The starting design was an antibody Fv against an adenylate/guanylate cyclase domain-containing protein from Alphaproteobacteria, gripping it mainly through a long CDR-H3. All structures and binding outcomes here are computational predictions, not measurements.

Target: MIDAKPQRRLAAILAADVVGHSRLMGKDEEGTLAALTSHHVDLIEPCIAEHQGRLVKTTGDGLLVEFASVVDAVRCAVAVQEGMRPRNAEMPEDKQILF

Starting design: VH: QVQLVQSGPEVKKPGASVKVSCKASGYTFTGDGMSWVRQAPGQGLEWLGWINTNNGNTNYAQKFQGRVTMTTDTSTSTASMELRSLRSDDTAVYYCARAIQLTATIIAADGVIFFYPWGQGTLVTVSS VL: DIQMTQSPVSLSASVGDRVTITCRASQSVGDSLNWYQQKPGRAPKLLIYYAEILQTGGPSRFSGRGSETEFSLTISSLQPEDFATYYCQQAYSYPFTFGQGTKLEIK

In silico complex, binder last:
């Protein structure tokens, strides 16, 4: 059957926050915002789309994503966490961004 | 190119101690766990415990409590496991393995923990 | 401790066969169940995590199913490189325990 309007019950919510967001912003606000924006555009948003997630909300230090299944949420979370490793490997430890 | 490279084989007598090291490269050492797993010849896998590389907290399997110590050195990206009061039935290949634990919160999900990658293994032989 | 029991302990099969290995937990582990492959003389290698998620780069012929206490690993069409020992492992509660292993051999 064709669903004319997607009405999805929430199956899984992924919530992630940037560890030490205030510290990072206090040290280098423009650099931190640029890095976070890059991670969102180049890694996080593609991962969400690839795993059929719906971005519900972003804040300066976090995000909330809805998925149809727990498995999709787990796949996406692992992909983002592992994708951040090479990005952080290029950075000094005190500038690394952890979710 | 994530790698775990372990120290070489050891031959020990009963009652001695052994320390196996595991050097990580190709990833940020802090942030994940490091598990230690052993395999006696012809036998299956047995988890000894793991260490949190951020704060040094450990959890040891009860069987090894009191005989095992796990440590990390973040300046060299190295984890170590020491097993004391060795017996002949401690003869085994000892593996380190990066323990990945999800930090994001997923509602209705159980904890997500798995071991990848593993070091090449270190044979420890205990013989009189 | 949560005991993990694999069945069968060993299995002979031909290239091209469909193979299923089972793993039973002594109490519920939710979906916190992983599968590892180990070839002789080699370290174990992660195949499946969280009951059904294939590790990146893993062959699509491997699949996992199950929840709670009953799990299975299926190889849809056995290849020569799949002859190995397979271990399930629960990651629900300490100590993280492994099944005793299933050795898959060429017939």
């Amino acid at each position: 059957m064709i669903d004319a309007k997607p009405q999805r019950r929430l199956a899984a919510i992924l919530a992630a926050d940037v560890v030490g967001h205030s510290r990072l912003m206090g040290k280098d606000e423009e650099g931190t915002l640029a890095a976070l924006t890059s991670h969102h555009v180049d890694l996080i948003e593609p991962c969400i789309a690839e795993h059929q997630g719906r971005l519900v909300k972003t804040t300066g230090d976090g995000l909330l994503v809805e998925f149809a299944s727990v498995v999709d949420a787990v796949r996406c979370a692992v992909a983002v966490q592992e994708g951040m490793r090479p990005r952080n490997a290029e950075m000094p430890e005190d500038k690394q961004i952890l979710f | 190119q994530v790698q775990l490279v372990q120290s070489g084989p050891e031959v020990k007598k009963p009652g001695a101690s052994v320390k196996v090291s595991c050097k990580a490269s190709g990833y940020t050492f802090t942030g994940d766990g490091m598990s230690w797993v052993r395999q006696a010849p012809g036998q299956g896998l047995e988890w000894l415990g793991w260490i949190n590389t951020n704060n040094g907290n450990t959890n040891y399997a009860q069987k090894f409590q009191g005989r095992v110590t796990m440590t990390t050195d973040t300046s060299t990206s190295t984890a170590s496991m020491e097993l004391r009061s060795l017996r002949s039935d401690d003869t085994a290949v000892y593996y380190c393995a990066r323990a990945i634990q999800l930090t994001a919160t997923i509602i209705a999900a159980d904890g997500v923990i798995f071991f990848y990658p593993w070091g090449q293994g270190t044979l420890v032989t205990v013989s009189s | 401790d949560i005991q993990m029991t694999q069945s069968p302990v060993s299995l002979s099969a031909s290239v091209g066969d469909r193979v299923t290995i089972t793993c039973r937990a002594s109490q519920s582990v939710g979906d916190s169940l992983n599968w590892y492959q180990q070839k002789p003389g080699r370290a174990p290698k992660l195949l499946i995590y969280y009951a059904e998620i294939l590790q990146t780069g893993g062959p699509s012929r491997f699949s996992g199913r199950g929840s709670e206490t009953e799990f299975s690993l299926t190889i849809s069409s056995l290849q020569p490189e799949d002859f190995a020992t397979y271990y399930c492992q629960q990651a629900y509660s300490y100590p993280f325990t492994f099944g005793q292993g299933t050795k898959l051999e060429i017939k």

Numbering is sequential along each chain. CDR-H3 paired backbone to backbone with the target's strand at Ile13 and Ala15, and lay against the helical surface from Ala73 to Glu82. Heavy Asp32 and Arg98 formed salt bridges with the target's Arg85 and Glu82, respectively, while the light chain covered target valines 70, 71, 74 and 78.

The first variant, heavy L102F, I106M and A109G, was predicted to be very harmful. Leu102 had rested on the target's Ala77 and Val78, Ile106 on its Leu14, Ala73 and Val74, and Ala109 had grazed its Val70. No reliable pose emerged, so a poorer fit at these hydrophobic sites is only a guess.

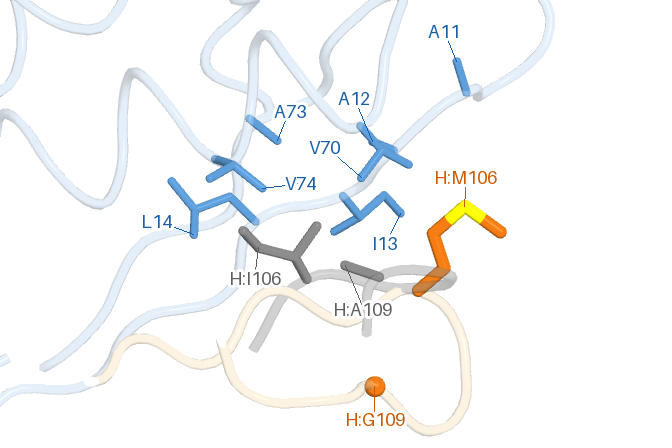
Heavy I106M and A109G overlaid on the earlier pose near target Leu14, Val70 and Val74, with old side chains gray, new ones orange and the target blue. Each close-up shows one of several predicted models, with close polar atoms joined by dashes; only those that persist from model to model count as bonds in the text.

Light Y49N with I53V also came out as strongly harmful in the prediction. Framework Tyr49 had covered the target's Val78, and Ile53 in CDR-L2 its Val71, Val74 and Arg75. The variant could not be placed confidently, perhaps because both replacements offered less nonpolar surface.

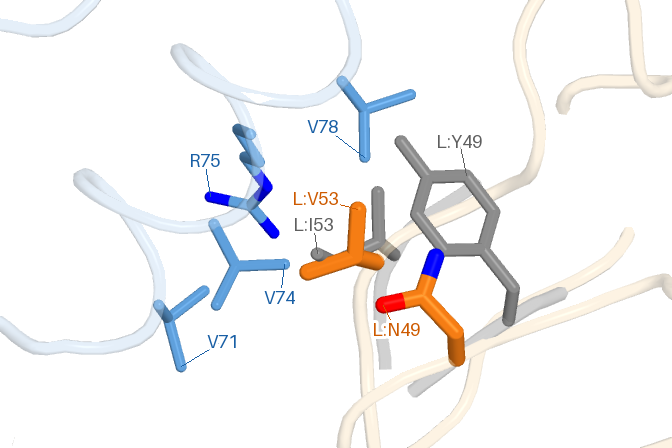
Light Y49N and I53V beside target Val71, Val74, Arg75 and Val78.

For heavy L102Y and T105R, the prediction was severe harm. Thr105 had made the backbone hydrogen bond to the target's Ala15. Arginine could in principle keep that bond, but it or the tyrosine may have been too bulky; there was no dependable pose to check.

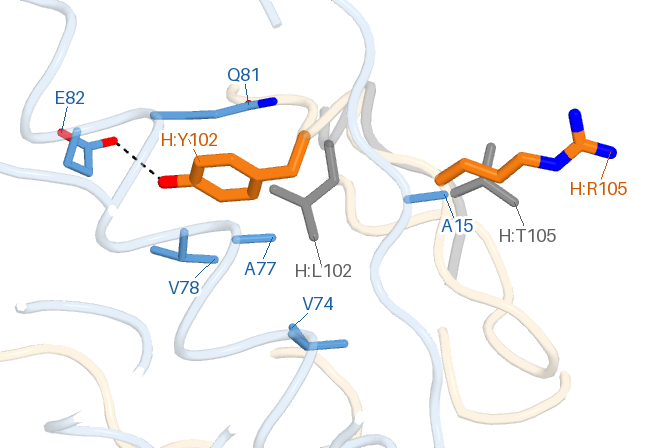
Heavy L102Y and T105R near target Ala15, Ala77 and Val78.

Pairing heavy R98K with light I53Y was likewise predicted to be very harmful, and left the pose uncertain. Lysine keeps the charge that attracted the target's Glu82 but has different hydrogen-bonding geometry, while tyrosine puts a broad ring where isoleucine had fitted against the helix. Either could have mattered.

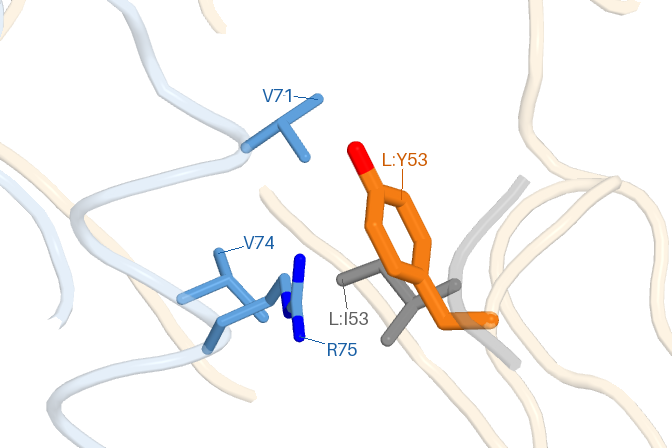
Light I53Y beside target Val71, Val74 and Arg75.

Heavy T28A, A104M and I107E together were predicted to be very helpful, and this became the working design. Ala104 had only brushed the target, whereas Met104 nestled among its Leu14, Ala16, Ala77, Val80, Gln81 and Phe99. A flexible, nonpolar side chain filling the space between strand and helix is the likeliest explanation, though it was never tested alone. Ala28 in CDR-H1 settled against the target's Asn88. Glu107 gave up packing on the target's Ile13 but kept the backbone bond, and light Tyr50 lost its contact with target Val70.

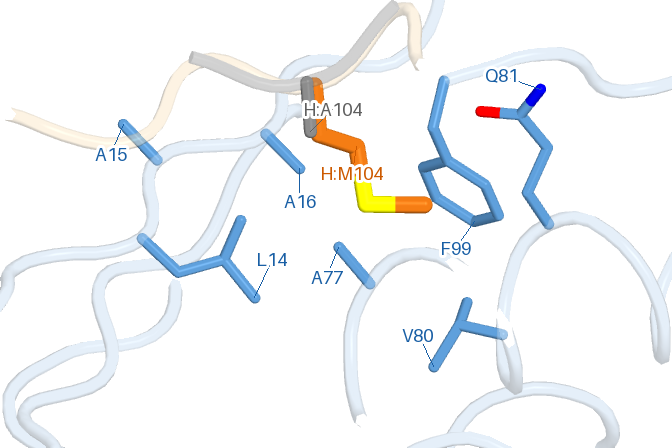
Heavy A104M among target Leu14, Ala16, Ala77, Val80, Gln81 and Phe99.

Adding heavy G31A and A108G was predicted to be helpful, and both were carried forward. Gly31 had made no consistent contact, but Ala31 lay against the target's Arg85 and hydrogen-bonded to it through the backbone. The methyl group may have steadied CDR-H1 there. Position 108 grazed the target's Val70 both before and after.

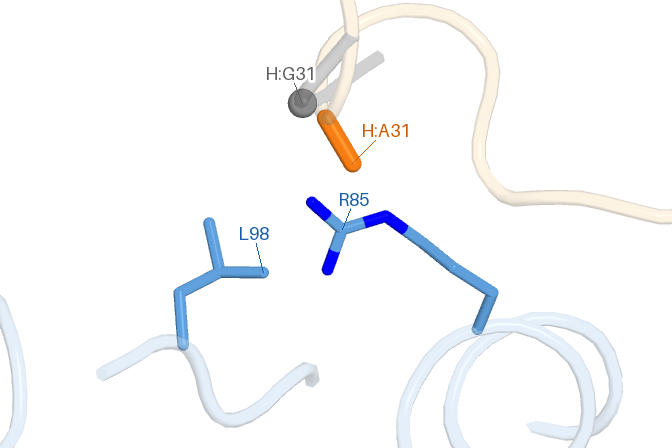
Heavy G31A near target Arg85 and Leu98.

Next came heavy I106F and G108I, with a very harmful predicted effect. Ile108 reached the target's Val70, but Phe106 abandoned the isoleucine's site and merely brushed target Ile13. Heavy Glu107 lost its backbone bond and Met104 its packing on target Gln81, suggesting that the added bulk displaced the loop.

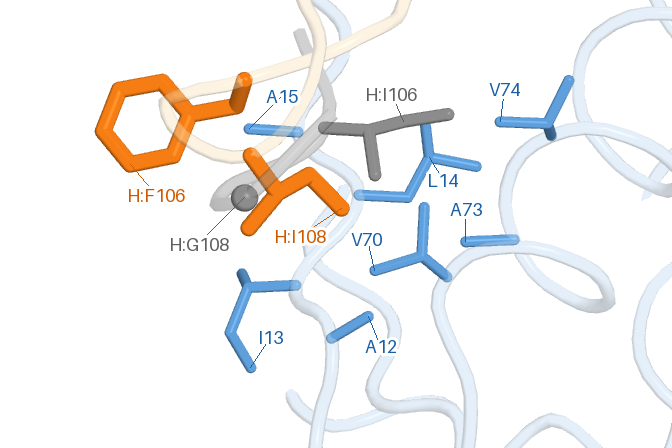
Heavy I106F and G108I near target Ile13, Leu14, Val70, Ala73 and Val74.

Heavy T103P plus V112K was predicted to be highly harmful, with no trustworthy pose. Thr103 had hydrogen-bonded to the target's Gln81 and the backbone of its Phe99, and proline has neither a hydroxyl nor a backbone NH. Lysine, meanwhile, put a charge where Val112 had met the target's nonpolar Val74. Both are plausible causes.

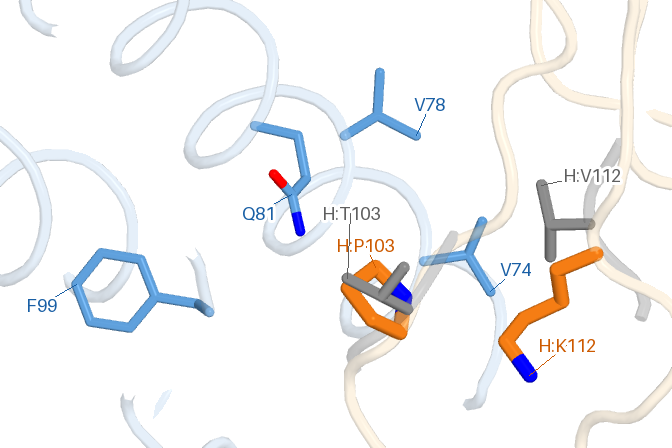
Heavy T103P and V112K near target Val74, Gln81 and Phe99.

The variant with heavy A99Q and Q101T was predicted to be helpful and took over as the working design. Position 99 still had no stable contact, and Thr101 kept the backbone hydrogen bond that glutamine had made to the target's Gln81. The contacts do not explain the gain.

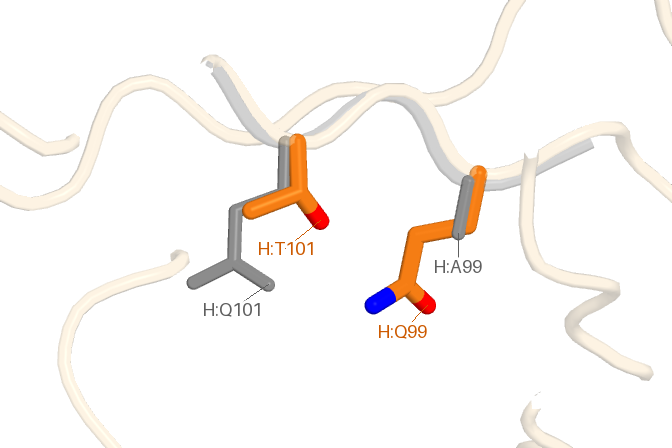
Heavy A99Q and Q101T, with no target residue close enough to draw.

Heavy D110G with light Q55N was predicted to be harmless, though no better, so neither was kept. These positions, in CDR-H3 and CDR-L2, had no lasting contact with the target in either form.

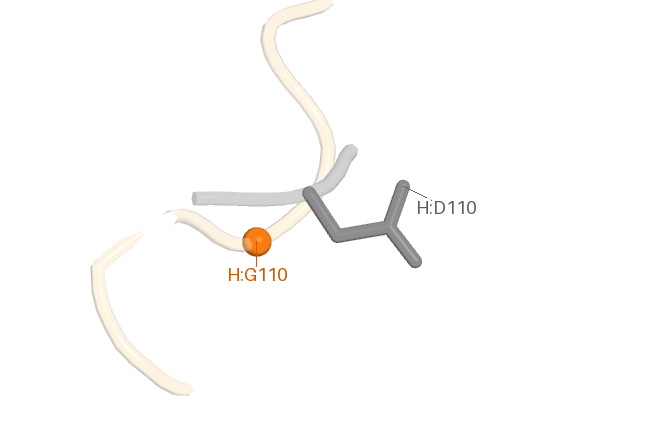
Heavy D110G, with no target residue close enough to draw.

Light Q55N, this time with light A91G in CDR-L3, again looked harmless in the prediction. Neither position engaged the target before or after shortening, and the working design stayed as it was.

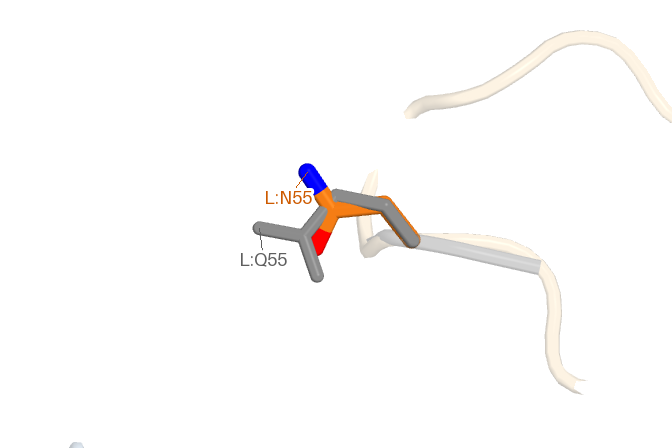
Light Q55N, with no target residue close enough to draw.

Heavy I100V and F115L with light F96L were predicted to be harmless too, and were not adopted. Val100 skimmed the target's Gln81 and Glu82 just as isoleucine had, and the other two positions had no steady contact to lose.

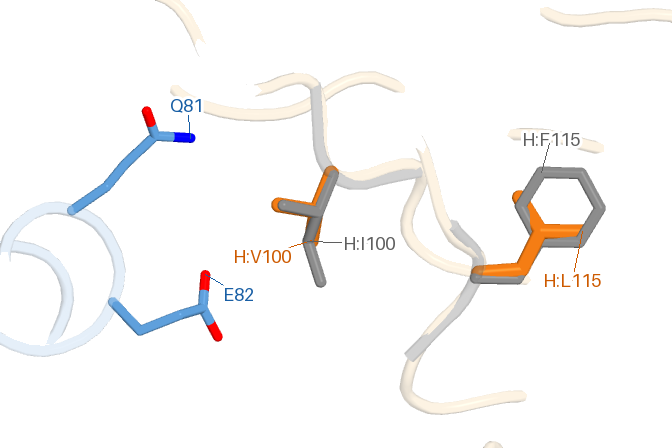
Heavy I100V and F115L, shown with target Gln81 and Glu82.

Heavy I106F returned alongside G108V, and the pair was predicted to be very harmful. Phe106 now lay on the target's Ile13, Leu14 and Val74 but missed Ala73, while Val108 gained contact with its Ala12 and Val70. Heavy Met104 again lost its packing on target Gln81. Crowding may have outweighed the new contacts, but both phenylalanine variants also enlarged position 108, so the effects cannot be separated.

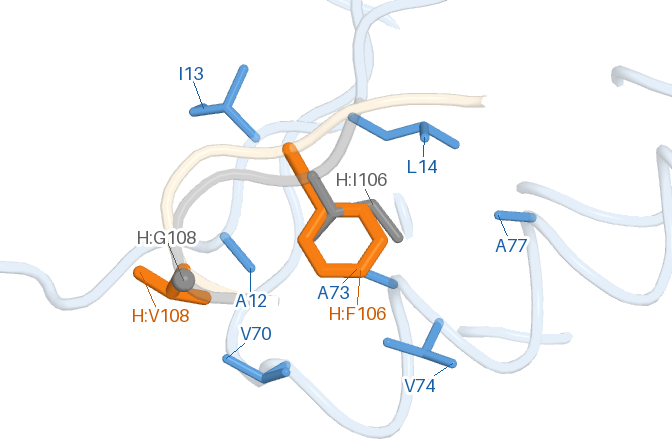
Heavy I106F and G108V near target Ala12, Ile13, Leu14, Val70 and Val74.

Combining heavy T30I with light Y49R was predicted to be harmful. Ile30 pressed against the target's Glu93, which threonine had only grazed, but Arg49 scarcely reached its Val78. Losing the aromatic cover on that valine probably cost more than a nonpolar contact with a charged residue could repay.

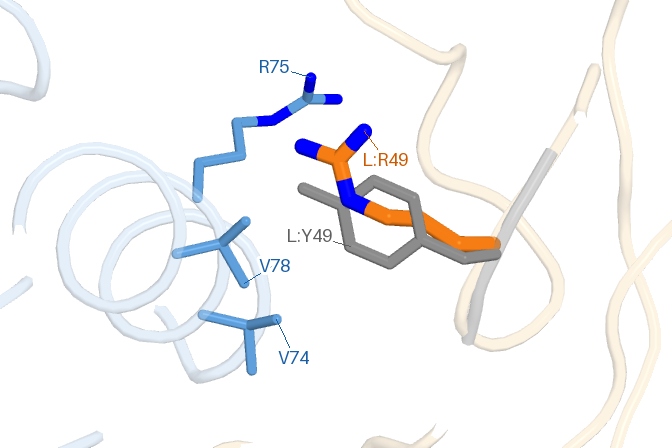
Light Y49R near target Val74, Arg75 and Val78.

With heavy R98S, T101S and L102G, the predicted result was very harmful. Ser98 hydrogen-bonded to the target's Arg85, but the salt bridge to its Glu82 was gone. Ser101 lost the bond to target Gln81, and Gly102 had no side chain to cover target Ala77 and Val78. Heavy Val2 and Tyr116 met Arg85 as Ala31 and Asp32 stopped packing on it, and light Tyr50 regained target Val70. This suggests a shifted binder whose new contacts did not replace the old anchors.

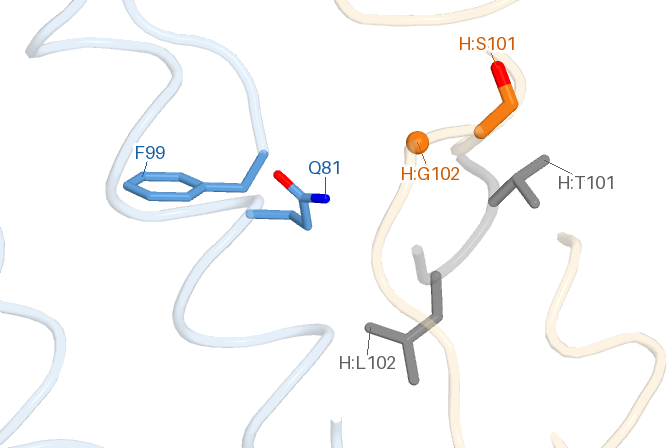
Heavy T101S and L102G near target Gln81 and Phe99, with the old binder overlaid on the new pose.

The best design overall carried heavy T28A, G31A, A99Q, Q101T, A104M, I107E and A108G. It had a confidently modelled interface and was predicted to bind far better than the start.

Final design: VH: QVQLVQSGPEVKKPGASVKVSCKASGYAFTADGMSWVRQAPGQGLEWLGWINTNNGNTNYAQKFQGRVTMTTDTSTSTASMELRSLRSDDTAVYYCARQITLTMTIEGADGVIFFYPWGQGTLVTVSS VL: DIQMTQSPVSLSASVGDRVTITCRASQSVGDSLNWYQQKPGRAPKLLIYYAEILQTGGPSRFSGRGSETEFSLTISSLQPEDFATYYCQQAYSYPFTFGQGTKLEIK

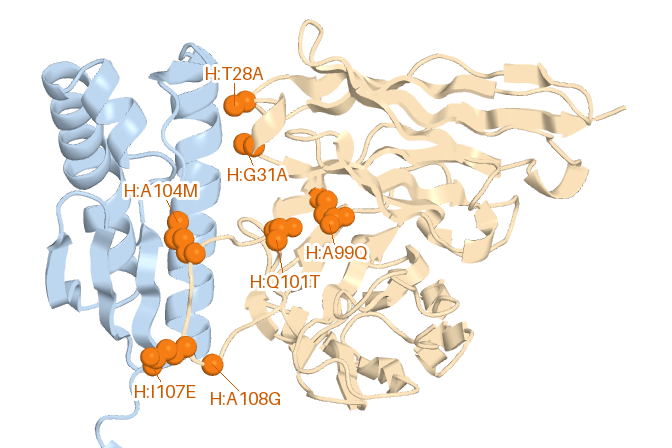
The whole final complex, with the target pale blue, the binder pale orange and side chains that differ from the start as orange spheres.

For this target, the predictions favor a CDR-H3 that pairs with the strand through the backbone of heavy 105 and 107 and fills the neighboring hydrophobic surface, with methionine at 104 and branched aliphatic side chains at 102 and 106. They favor nonpolar cover for the target's valines from heavy Val112 and Phe114 and light Tyr49, Tyr50 and Ile53. On the polar side, they favor hydrogen bonds from heavy Thr101 and Thr103 to the target's Gln81, heavy Arg98 opposite its Glu82, and heavy Ala31 and Asp32 at its Arg85.

Because changes came in groups, the cautions are inferences. Avoid aromatic rings at heavy 102 and 106, bulk at heavy 108, proline at heavy 103, charged or small polar replacements over the valines, and stripping away the side chains at heavy 98 and 102. Trimming residues with little or no target contact made little predicted difference on the whole.